The target is a Rap1a immunity protein domain-containing protein from Alteromonadales.

Target (residues unprefixed): MKKFFLLIMMVVSTSVNATSNSEVDDYCLDFGMLMGALIITKANGEPIDLSAVVQRGKMIANSYGTPNFQSWAGNFSTTIIRKIAKMPYSEVHDIYNQNQRDLVQLTASFKHVCRSQIN

Starting antibody Fv (H: heavy, L: light, each chain numbered sequentially): VH: QVQLLESGGKLVKPGGSLRLSCAASGFNIRNFNMIWIRQAPGKGLEWISYISPGDRRIIYADSLMGRFTISRDNAKNSLYLQMNSLRTEDTAVYYCARTFFGYSFDVSDLHGIQHWGQGTLVTVSS VL: DIVMTQSPLSLPVTPGEPASISCRSSQSLVNRYGASNLEWYLQKPGQSPQLLIYLASARYSGVPDRFSGSGSGTDFTLKISRVEAEDAGVYYCMQSLEWPPTFGGGTKVEIK

Folding the sequences together gives this model.
């Protein structure tokens, strides 16, 4: 649960955009929305086009900041997407239920984790 | 940080043409749905045109009857609205806007408006 | 097009008192993920609109806690728990589910 997110989100953080708090907030919101949609899709047993989700994550990553931030964000989103894709359904359902099966809450949780990985 | 700055609004005569610009900063315009919205004096908000990432989908409000053209220049990080055959009812403040990136795996899906520009006033009068 | 209906059209409010604004859509705004694609915007006098609430209930960054959104499907409410002078302006709901996006007619909140 909380420990599980911390273990999954252990990524080398290198940010050169200290002056770009609003860009980081927008990135993490976009990431959170995409991850919320991914969790719901998997928890419902719906098919996932993994390459399409990875491409969406890279589009978000390429939208903000410097090339260094974009490279980090691309790796970050791809890593998390692949981990969720490999996750047992029981763990996906745990994440889904802990967030009240709610896109708004899932978005907020993933945004929070994303923000914690930057600085 | 994330900002949208419109320019180009001015007084023009009926039948005239005008090009509005919107300079974006703090994000790459290429990856977002961009929207023009207008507000006539004392009136509500009216969606007028939209352009998706990669220009894959471009949509106009029916009331425009092909008189306006939305475009973007990704290298300049800018959005444009070319307005032709202007009429007095086109008098409005014109807003450039950006949607959320969103939770859809399809780039063309609609999402809410996250950021608005300051607006630029277009007055069409004799 | 999805029709958005707001009420009331005008809402005079005494500072410190609550305010409530209704928005109704002509069809369900529930998306494929179970959330409602409904936003609330505030346009203060002389300013551009600004986002308050997205997905019916999510408070946008920097928006005070006195603002809350609720509802699902077709019936939505924006509440201000204790109105302040700076809350004066026109409030718009907007659906973001289907093209074209459509706005409610607006609710003018005036401070008495």
């Amino acid at each position: 649960m909380k420990k599980f997110f911390l273990l999954i989100m252990m990524v080398v953080s290198t940010s050169v955009n200290a002056t770009s708090n609003s860009e980081v907030d927008d990135y993490c919101l976009d990431f959170g929305m995409l991850m919320g949609a991914l969790i719901i899709t998997k928890a419902n047993g719906e098919p996932i086009d993994l390459s399409a989700v990875v491409q969406r994550g890279k589009m978000i990553a390429n939208s903000y900041g410097t090339p260094n931030f974009q490279s980090w964000a691309g790796n970050f989103s791809t890593t998390i997407i692949r981990k969720i894709a490999k996750m047992p359904y029981s763990e996906v359902h745990d994440i889904y239920n802990q967030n009240q099966r709610d896109l708004v809450q899932l978005t907020a949780s993933f945004k929070h984790v994303c923000r914690s990985q930057i600085n | 940080q994330v900002q949208l700055l419109e320019s180009g609004g001015k007084l023009v005569k009926p039948g005239g043409s005008l090009r509005l610009s919107c300079a974006a900063s703090g994000f790459n315009i290429r990856n977002f749905n961009m929207i023009w919205i207008r507000q006539a004096p004392g009136k509500g908000l009216e969606w007028i045109s939209y352009i998706s990432p990669g220009d894959r989908r471009i949509i106009y409000a029916d009331s425009l009857m092909g008189r306006f053209t939305i475009s973007r220049d990704n290298a300049k990080n800018s959005l444009y609205l070319q307005m032709n055959s202007l009429r007095t009812e086109d008098t409005a403040v014109y807003y450039c806007a950006r949607t959320f990136f969103g939770y859809s795996f399809d780039v063309s899906d609609l999402h809410g408006i996250q950021h608005w520009g300051q607006g630029t006033l277009v007055t069409v009068s004799s | 097009d999805i029709v958005m209906t707001q009420s009331p059209l005008s809402l005079p409010v005494t500072p410190g008192e609550p305010a409530s604004i209704s928005c109704r859509s002509s069809q369900s705004l529930v998306n494929r993920y179970g959330a409602s694609n409904l936003e609330w915007y505030l346009q203060k006098p002389g300013q551009s609109p600004q986002l308050l609430i997205y997905l019916a209930s999510a408070r946008y960054s920097g928006v005070p806690d006195r603002f809350s959104g609720s509802g699902s499907g077709t019936d939505f409410t924006l509440k201000i728990s204790r109105v302040e002078a700076e809350d004066a302006g026109v409030y718009y709901c907007m659906q973001s589910l289907e093209w074209p996006p459509t706005f409610g007619g607006g609710t003018k909140v005036e401070i008495k």

All structures and effects described here come from computation and have not been checked by experiment.

## Mutant 1

What does H:F100->L do in CDR-H3?

Prediction: The mutant ranks far lower. H:F100 lies against L29 and M33 on a target helix, whereas the smaller leucine only grazes L29. Heavy-chain contacts with S22, S63 and Y64 also go, suggesting that in this background the ring helps seat the chain.

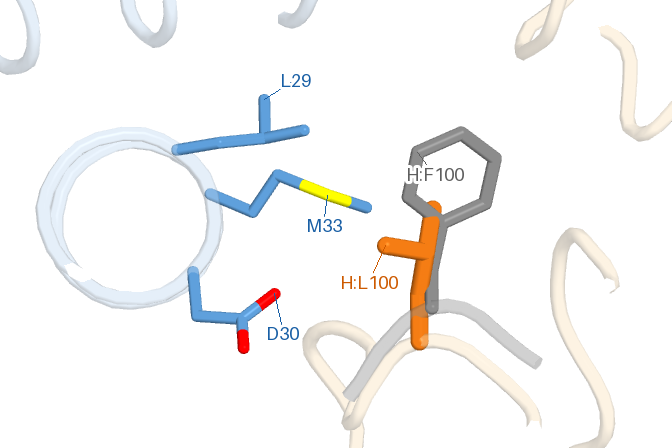
H:F100->L beside L29, D30 and M33, with the old side chain gray, the new one orange and target residues blue. Only one of the repeated predictions is pictured each time, with dashes for its possible hydrogen bonds; some don't hold up in repeat predictions, and the text doesn't count them.

## Mutant 2

How does L:A35->Q in CDR-L1 fare?

Prediction: It underperforms in silico. The alanine rests on L103. In a changed binding pose, glutamine instead hydrogen-bonds to R56 and touches M59. A long polar side chain may fit poorly beside L103.

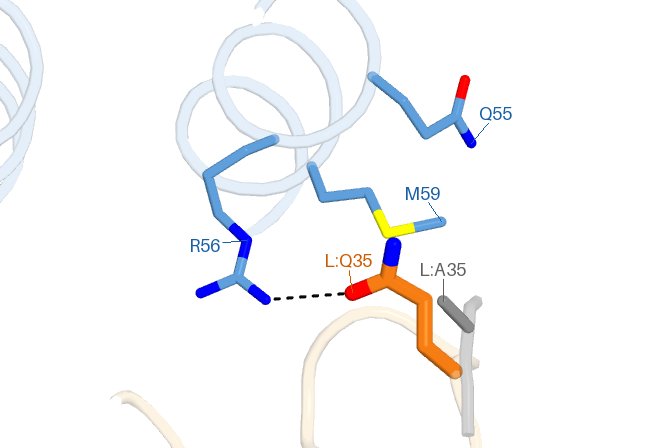
L:A35->Q with Q55, R56 and M59, the parent overlaid on the new pose.

## Mutant 3

What follows from H:G26->A/H:F32->Y/H:P53->M, in CDR-H1 and CDR-H2?

Prediction: The mutant ranks much lower, and its placement on the target is uncertain. In the parent sequence, H:F32 packs against S63 and Y64, H:G26 skims E23 and Y64, and H:P53 makes no lasting contact. Without a reliable pose, the cause stays open.

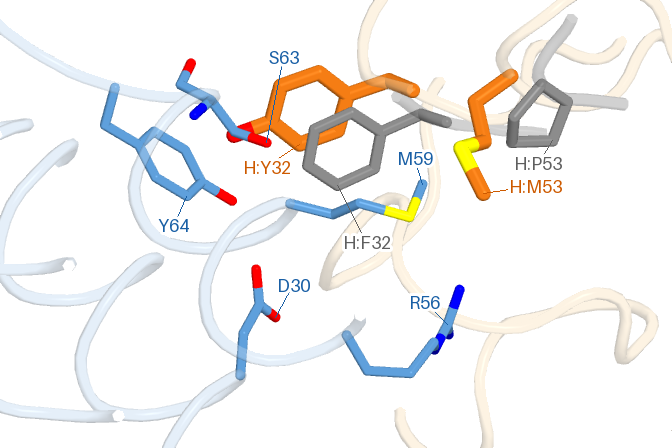
H:F32->Y and H:P53->M overlaid on the parent's pose, near R56, M59, S63 and Y64.

## Mutant 4

What happens with H:F32->K in CDR-H1?

Prediction: Predicted affinity rises, and this becomes the parent sequence. Lysine keeps the ring's packing against S63 and Y64 while adding hydrogen bonds to Y64 and the S63 backbone. Nearby, H:N31 gains contacts as H:F27 and H:N28 lose some. A carbon chain ending in a hydrogen-bond donor seems to suit this partly polar helix end.

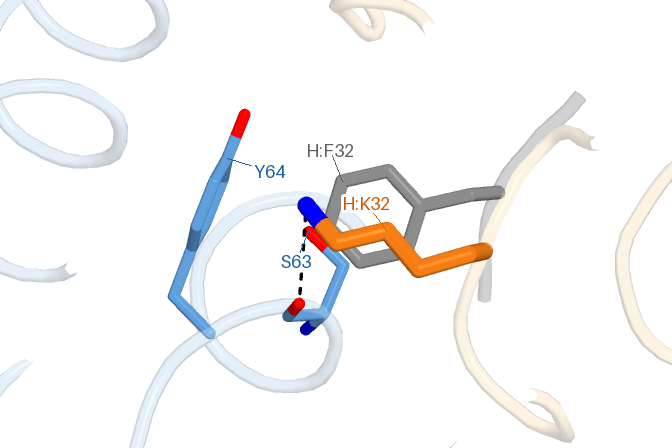
H:F32->K with S63 and Y64, the parent overlaid on the new pose.

## Mutant 5

Where does H:K32->H/H:F101->L/H:D109->T, in CDR-H1 and CDR-H3, rank?

Prediction: It ranks far below the parent sequence. The pose changes, and H:H32 leaves S63 and Y64 to brush I40 and N44. H:F101 sat against R56, M59, I60 and S63, but leucine merely skims L34 and A37. A new backbone hydrogen bond from H:T109 to R56 apparently cannot replace those anchors.

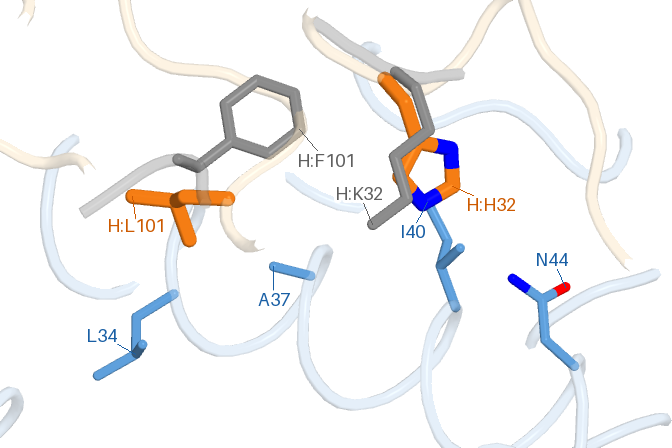
H:F101->L and H:K32->H with L34, A37, I40 and N44, the parent overlaid on the new pose.

## Mutant 6

What about H:Y103->R/L:L55->V/L:Y60->M, in CDR-H3 and CDR-L2?

Prediction: Predicted affinity falls sharply. H:Y103 covers M33, A37 and L103, a nonpolar patch where charged arginine finds no stable hold. L:V55 keeps V104 but loses L103, and L:M60 keeps L29 but loses the hydrogen bond to D26. Any of these losses could contribute.

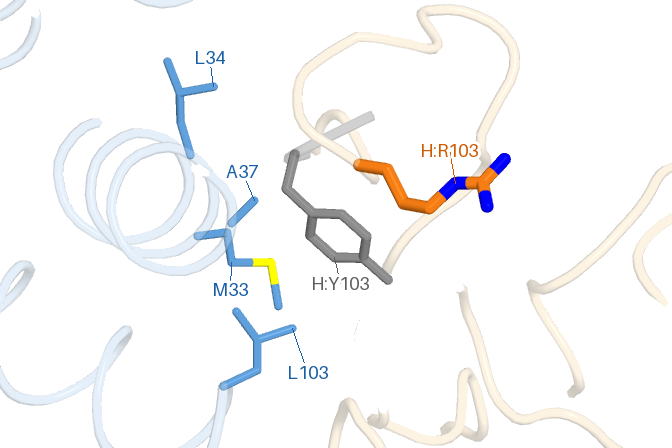
H:Y103->R near M33, L34, A37 and L103.

## Mutant 7

How does H:Y103->W/H:F105->Y/L:Y60->K, in CDR-H3 and CDR-L2, compare?

Prediction: It ranks lower. Tryptophan retains M33 and A37 but misses L103. H:Y105 moves from L34 and V53 to R56, perhaps because its hydroxyl suits that greasy surface poorly. L:K60 forms a salt bridge with D26 but gives up L29, and H:K32 loses part of its hold.

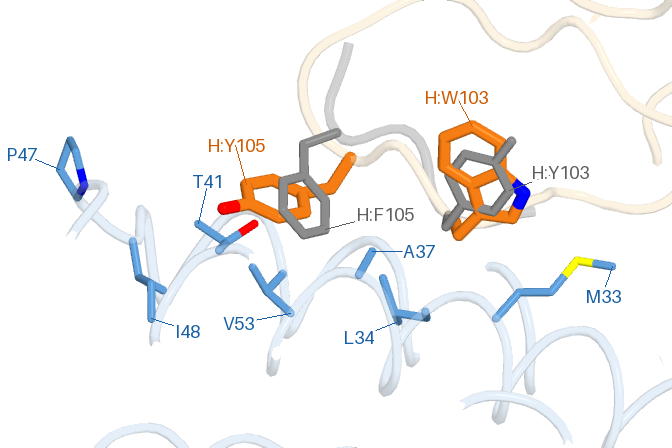
H:Y103->W and H:F105->Y near M33, L34, A37 and V53.

## Mutant 8

What is the effect of H:F100->W in CDR-H3?

Prediction: The ranking is about unchanged, and the parent sequence stays. Phenylalanine now touches D26, L29 and D30, while tryptophan touches L29, D30 and M33. The larger ring appears to trade one contact for another.

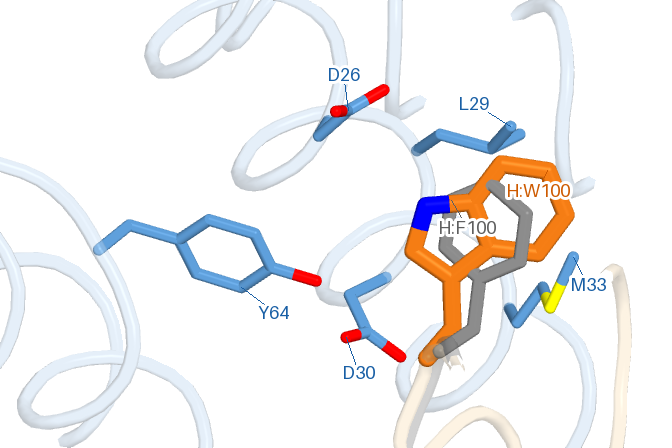
H:F100->W with D26, L29, D30, M33 and Y64.

## Mutant 9

What comes of H:F100->L/H:F101->H/L:A58->G, in CDR-H3 and CDR-L2?

Prediction: The mutant outperforms in silico and becomes the parent sequence. Histidine keeps the backbone hydrogen bonds to D30 and R56 and the packing on M59, I60 and S63, and its polar ring adds a hydrogen bond to S63. H:L100 lies against L29, D30 and M33, while L:G58, like alanine, only grazes V104.

No substitution can take sole credit. Leucine fared badly in mutant 1, so its fit probably depends on its neighbors.

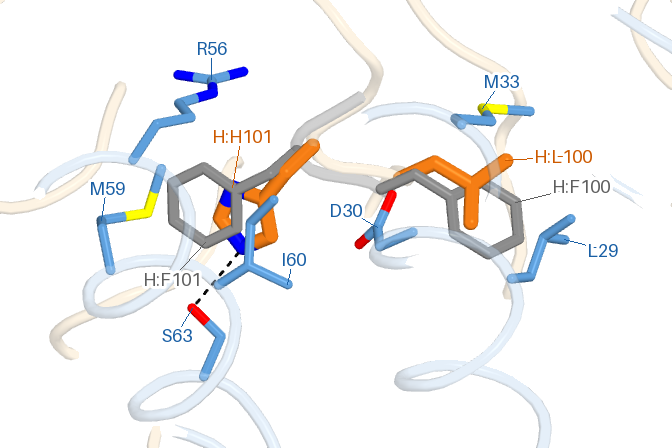
H:F101->H and H:F100->L with L29, D30, M33, I60 and S63.

## Mutant 10

How does H:S104->T/L:Y33->I/L:Y54->D, spanning CDR-H3, CDR-L1 and the light framework, perform?

Prediction: Predicted affinity falls. H:T104 keeps the backbone bond to R56, and L:I33 still covers A37, I40 and L103. However, short, charged L:D54 loses the tyrosine's packing on L29 and M33, and L:R32 loses its salt bridge with E46. Both losses are plausible causes.

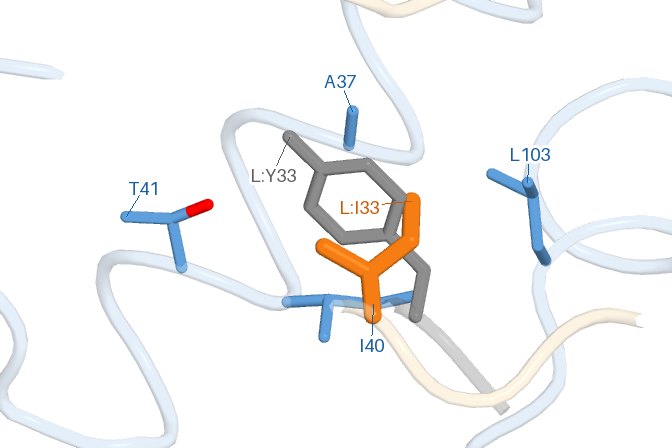
L:Y33->I with A37, I40, T41 and L103.

## Mutant 11

What does H:L100->Y/H:S104->E/L:G58->L do in CDR-H3 and CDR-L2?

Prediction: It underperforms in silico. H:Y100 adds a hydrogen bond to D26, and L:L58 reaches V104, T107 and A108. Yet H:E104 loses the backbone bond to R56, H:Q114 loses its bond to D26, and L:L55 leaves M33 and L103. The added bulk may displace more useful contacts.

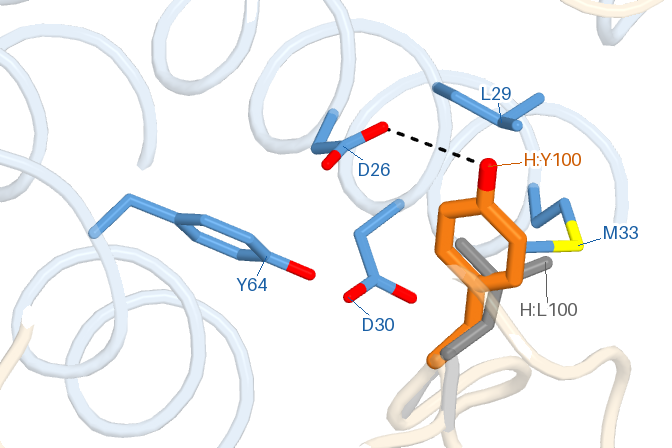
H:L100->Y with D26, L29, D30, M33 and Y64.

## Mutant 12

Where does H:N31->K in CDR-H1 land?

Prediction: It ranks about level, so the parent sequence is kept. Like asparagine, lysine packs against N62 and S63 and donates a hydrogen bond to the N62 backbone. A new bond to Q70 may be offset by losing the backbone bond to S63 and some CDR-H3 packing.

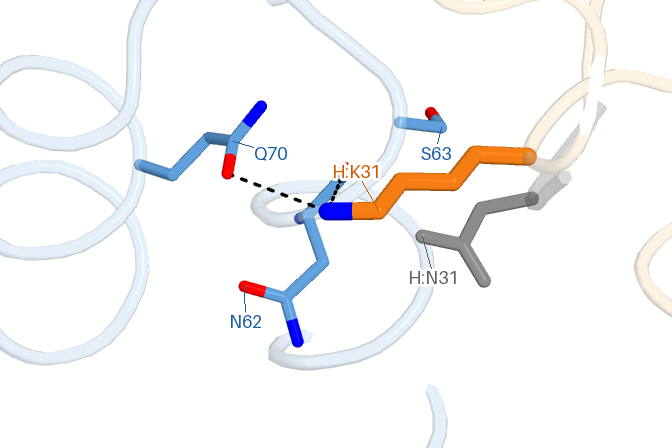
H:N31->K with N62, S63 and Q70.

## Mutant 13

What happens with H:N31->D/L:Y54->F/L:S57->F, in CDR-H1, the light framework and CDR-L2?

Prediction: The mutant ranks lower. Aspartate lacks the donor shared by asparagine and lysine, and the bond to the N62 backbone disappears. L:F54 retains L29 and M33, and L:F57 leans on V104, which serine only skimmed, but L:L55 loses M33. The missing donor may be partly responsible.

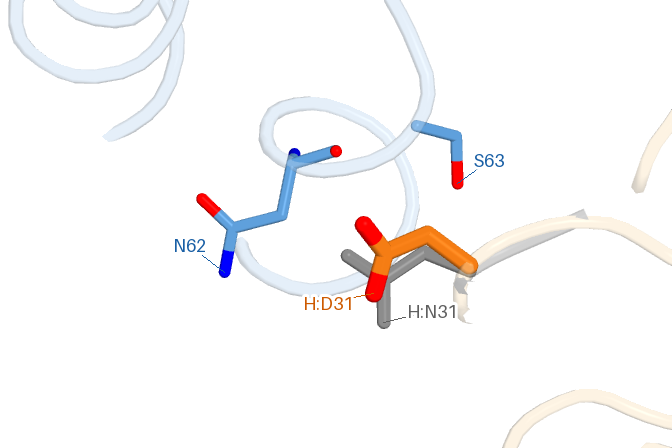
H:N31->D with N62 and S63.

## Mutant 14

How does H:F27->Y/H:L100->E/L:Y60->F, in CDR-H1, CDR-H3 and CDR-L2, fare?

Prediction: Predicted affinity falls steeply. H:E100 gives up L29 and M33 and puts negative charge beside D30, which probably repels it. Neighboring H:H101 also loses D30. Without a hydroxyl, L:F60 cannot hydrogen-bond to D26. H:Y27, like phenylalanine, hardly meets E23.

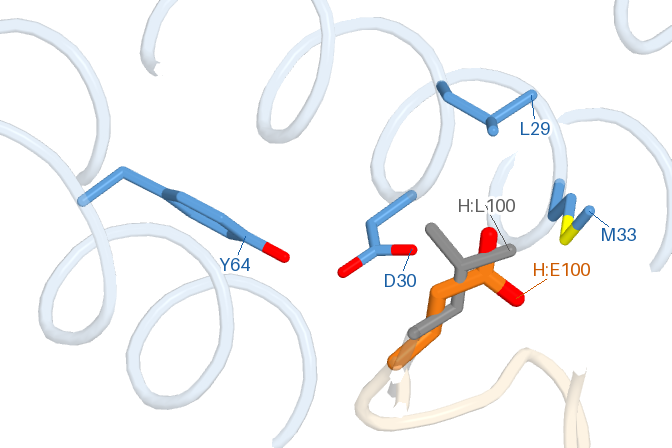
H:L100->E with L29, D30, M33 and Y64.

## Mutant 15

What follows from H:G26->L in CDR-H1?

Prediction: The ranking scarcely moves, and the parent sequence stays. Glycine and leucine both only brush E23, so this position seems too peripheral for added bulk to matter.

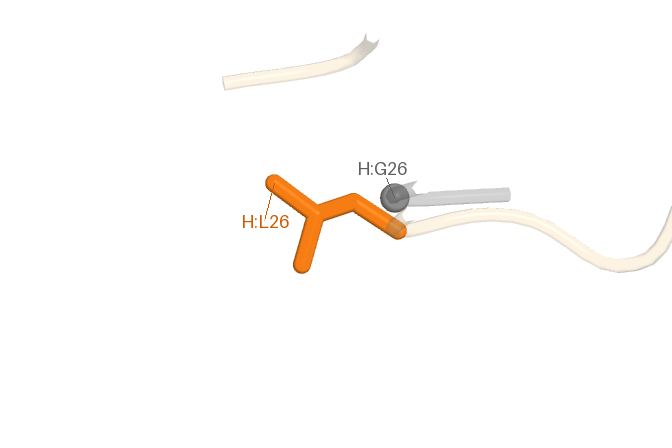
H:G26->L, with no target residue near enough to draw.

## Mutant 16

How does H:G26->S/L:Y54->F/L:G58->S, in CDR-H1, the light framework and CDR-L2, compare?

Prediction: It underperforms in silico. The serines, like the glycines, only skim E23 and V104. L:F54 keeps L29 but loses M33, and H:H101 loses packing on S63. L:L55 also leaves M33, as in mutant 13, which shares L:Y54->F. This hints that the hydroxyl helps position the region, though it is never removed alone.

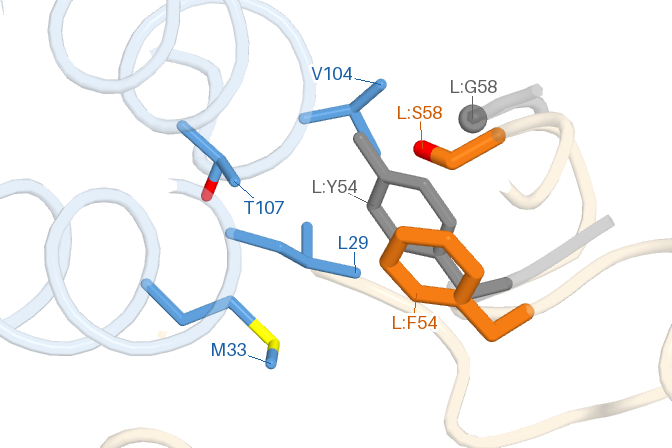
L:Y54->F and L:G58->S with L29, M33, V104 and T107.

## Mutant 17

What comes of H:S104->N/L:Y54->R/L:S57->Y, in CDR-H3, the light framework and CDR-L2?

Prediction: It ranks far lower. H:N104 keeps the backbone bond to R56, L:R54 still meets L29 and M33, and L:Y57 gains packing on D102 and V104 and a hydrogen bond to D102. Elsewhere, H:R98 and H:Q114 lose contact with Y64, and H:H101 loses packing on D30. Placing charge against nonpolar residues may be costly, but the contacts do not fully explain so large a drop.

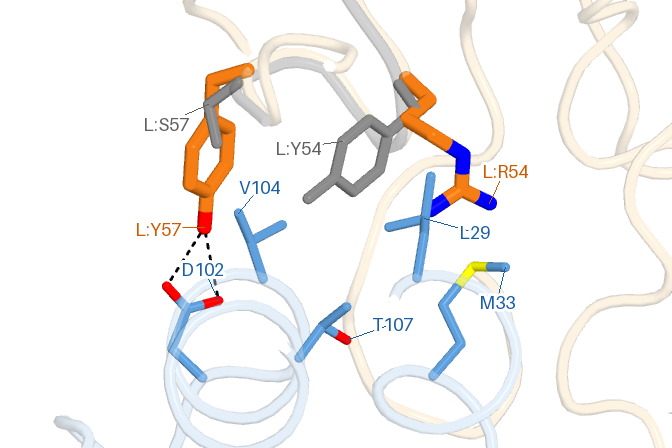
L:Y54->R and L:S57->Y with L29, M33, D102, V104 and T107.

## The resulting design

Mutant 9 is the best overall, carrying H:F32->K/H:F100->L/H:F101->H/L:A58->G. It ranks far above the start, with a confidently modelled interface.

Final sequence: VH: QVQLLESGGKLVKPGGSLRLSCAASGFNIRNKNMIWIRQAPGKGLEWISYISPGDRRIIYADSLMGRFTISRDNAKNSLYLQMNSLRTEDTAVYYCARTLHGYSFDVSDLHGIQHWGQGTLVTVSS VL: DIVMTQSPLSLPVTPGEPASISCRSSQSLVNRYGASNLEWYLQKPGQSPQLLIYLASGRYSGVPDRFSGSGSGTDFTLKISRVEAEDAGVYYCMQSLEWPPTFGGGTKVEIK

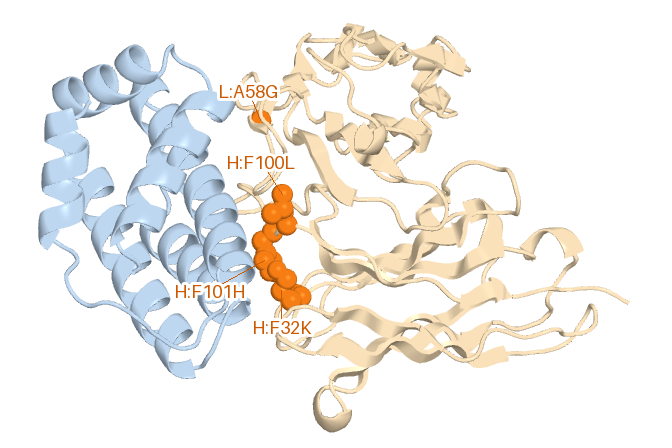
The final complex, with the target pale blue, the binder pale orange and changed side chains as orange spheres.

## What the target wants

The predictions favor nonpolar cover over L29, M33, L34, A37 and L103. This comes from leucine or an aromatic ring at H:100, depending on context, together with H:Y103, H:F105, L:Y33, L:Y54, L:L55 and a small L:A35.

Around N62, S63 and Y64, they favor side chains that both pack and donate hydrogen bonds: asparagine or lysine at H:31, lysine at H:32 and, alongside its companion substitutions, histidine at H:101. The modelled interface also pairs H:R98 with E23 and D26, and L:R32 with E46. H:Q114, H:H115 and L:Y60 hydrogen-bond to D26, while the CDR-H3 backbone holds D30 and R56.

The predictions argue against negative charge near D30, charged residues on the nonpolar surface, and replacing L:Y54 or L:Y60, although this evidence comes from combined substitutions. Extra bulk at H:26, or at L:57 and L:58 near V104, brings no predicted gain in these mutants.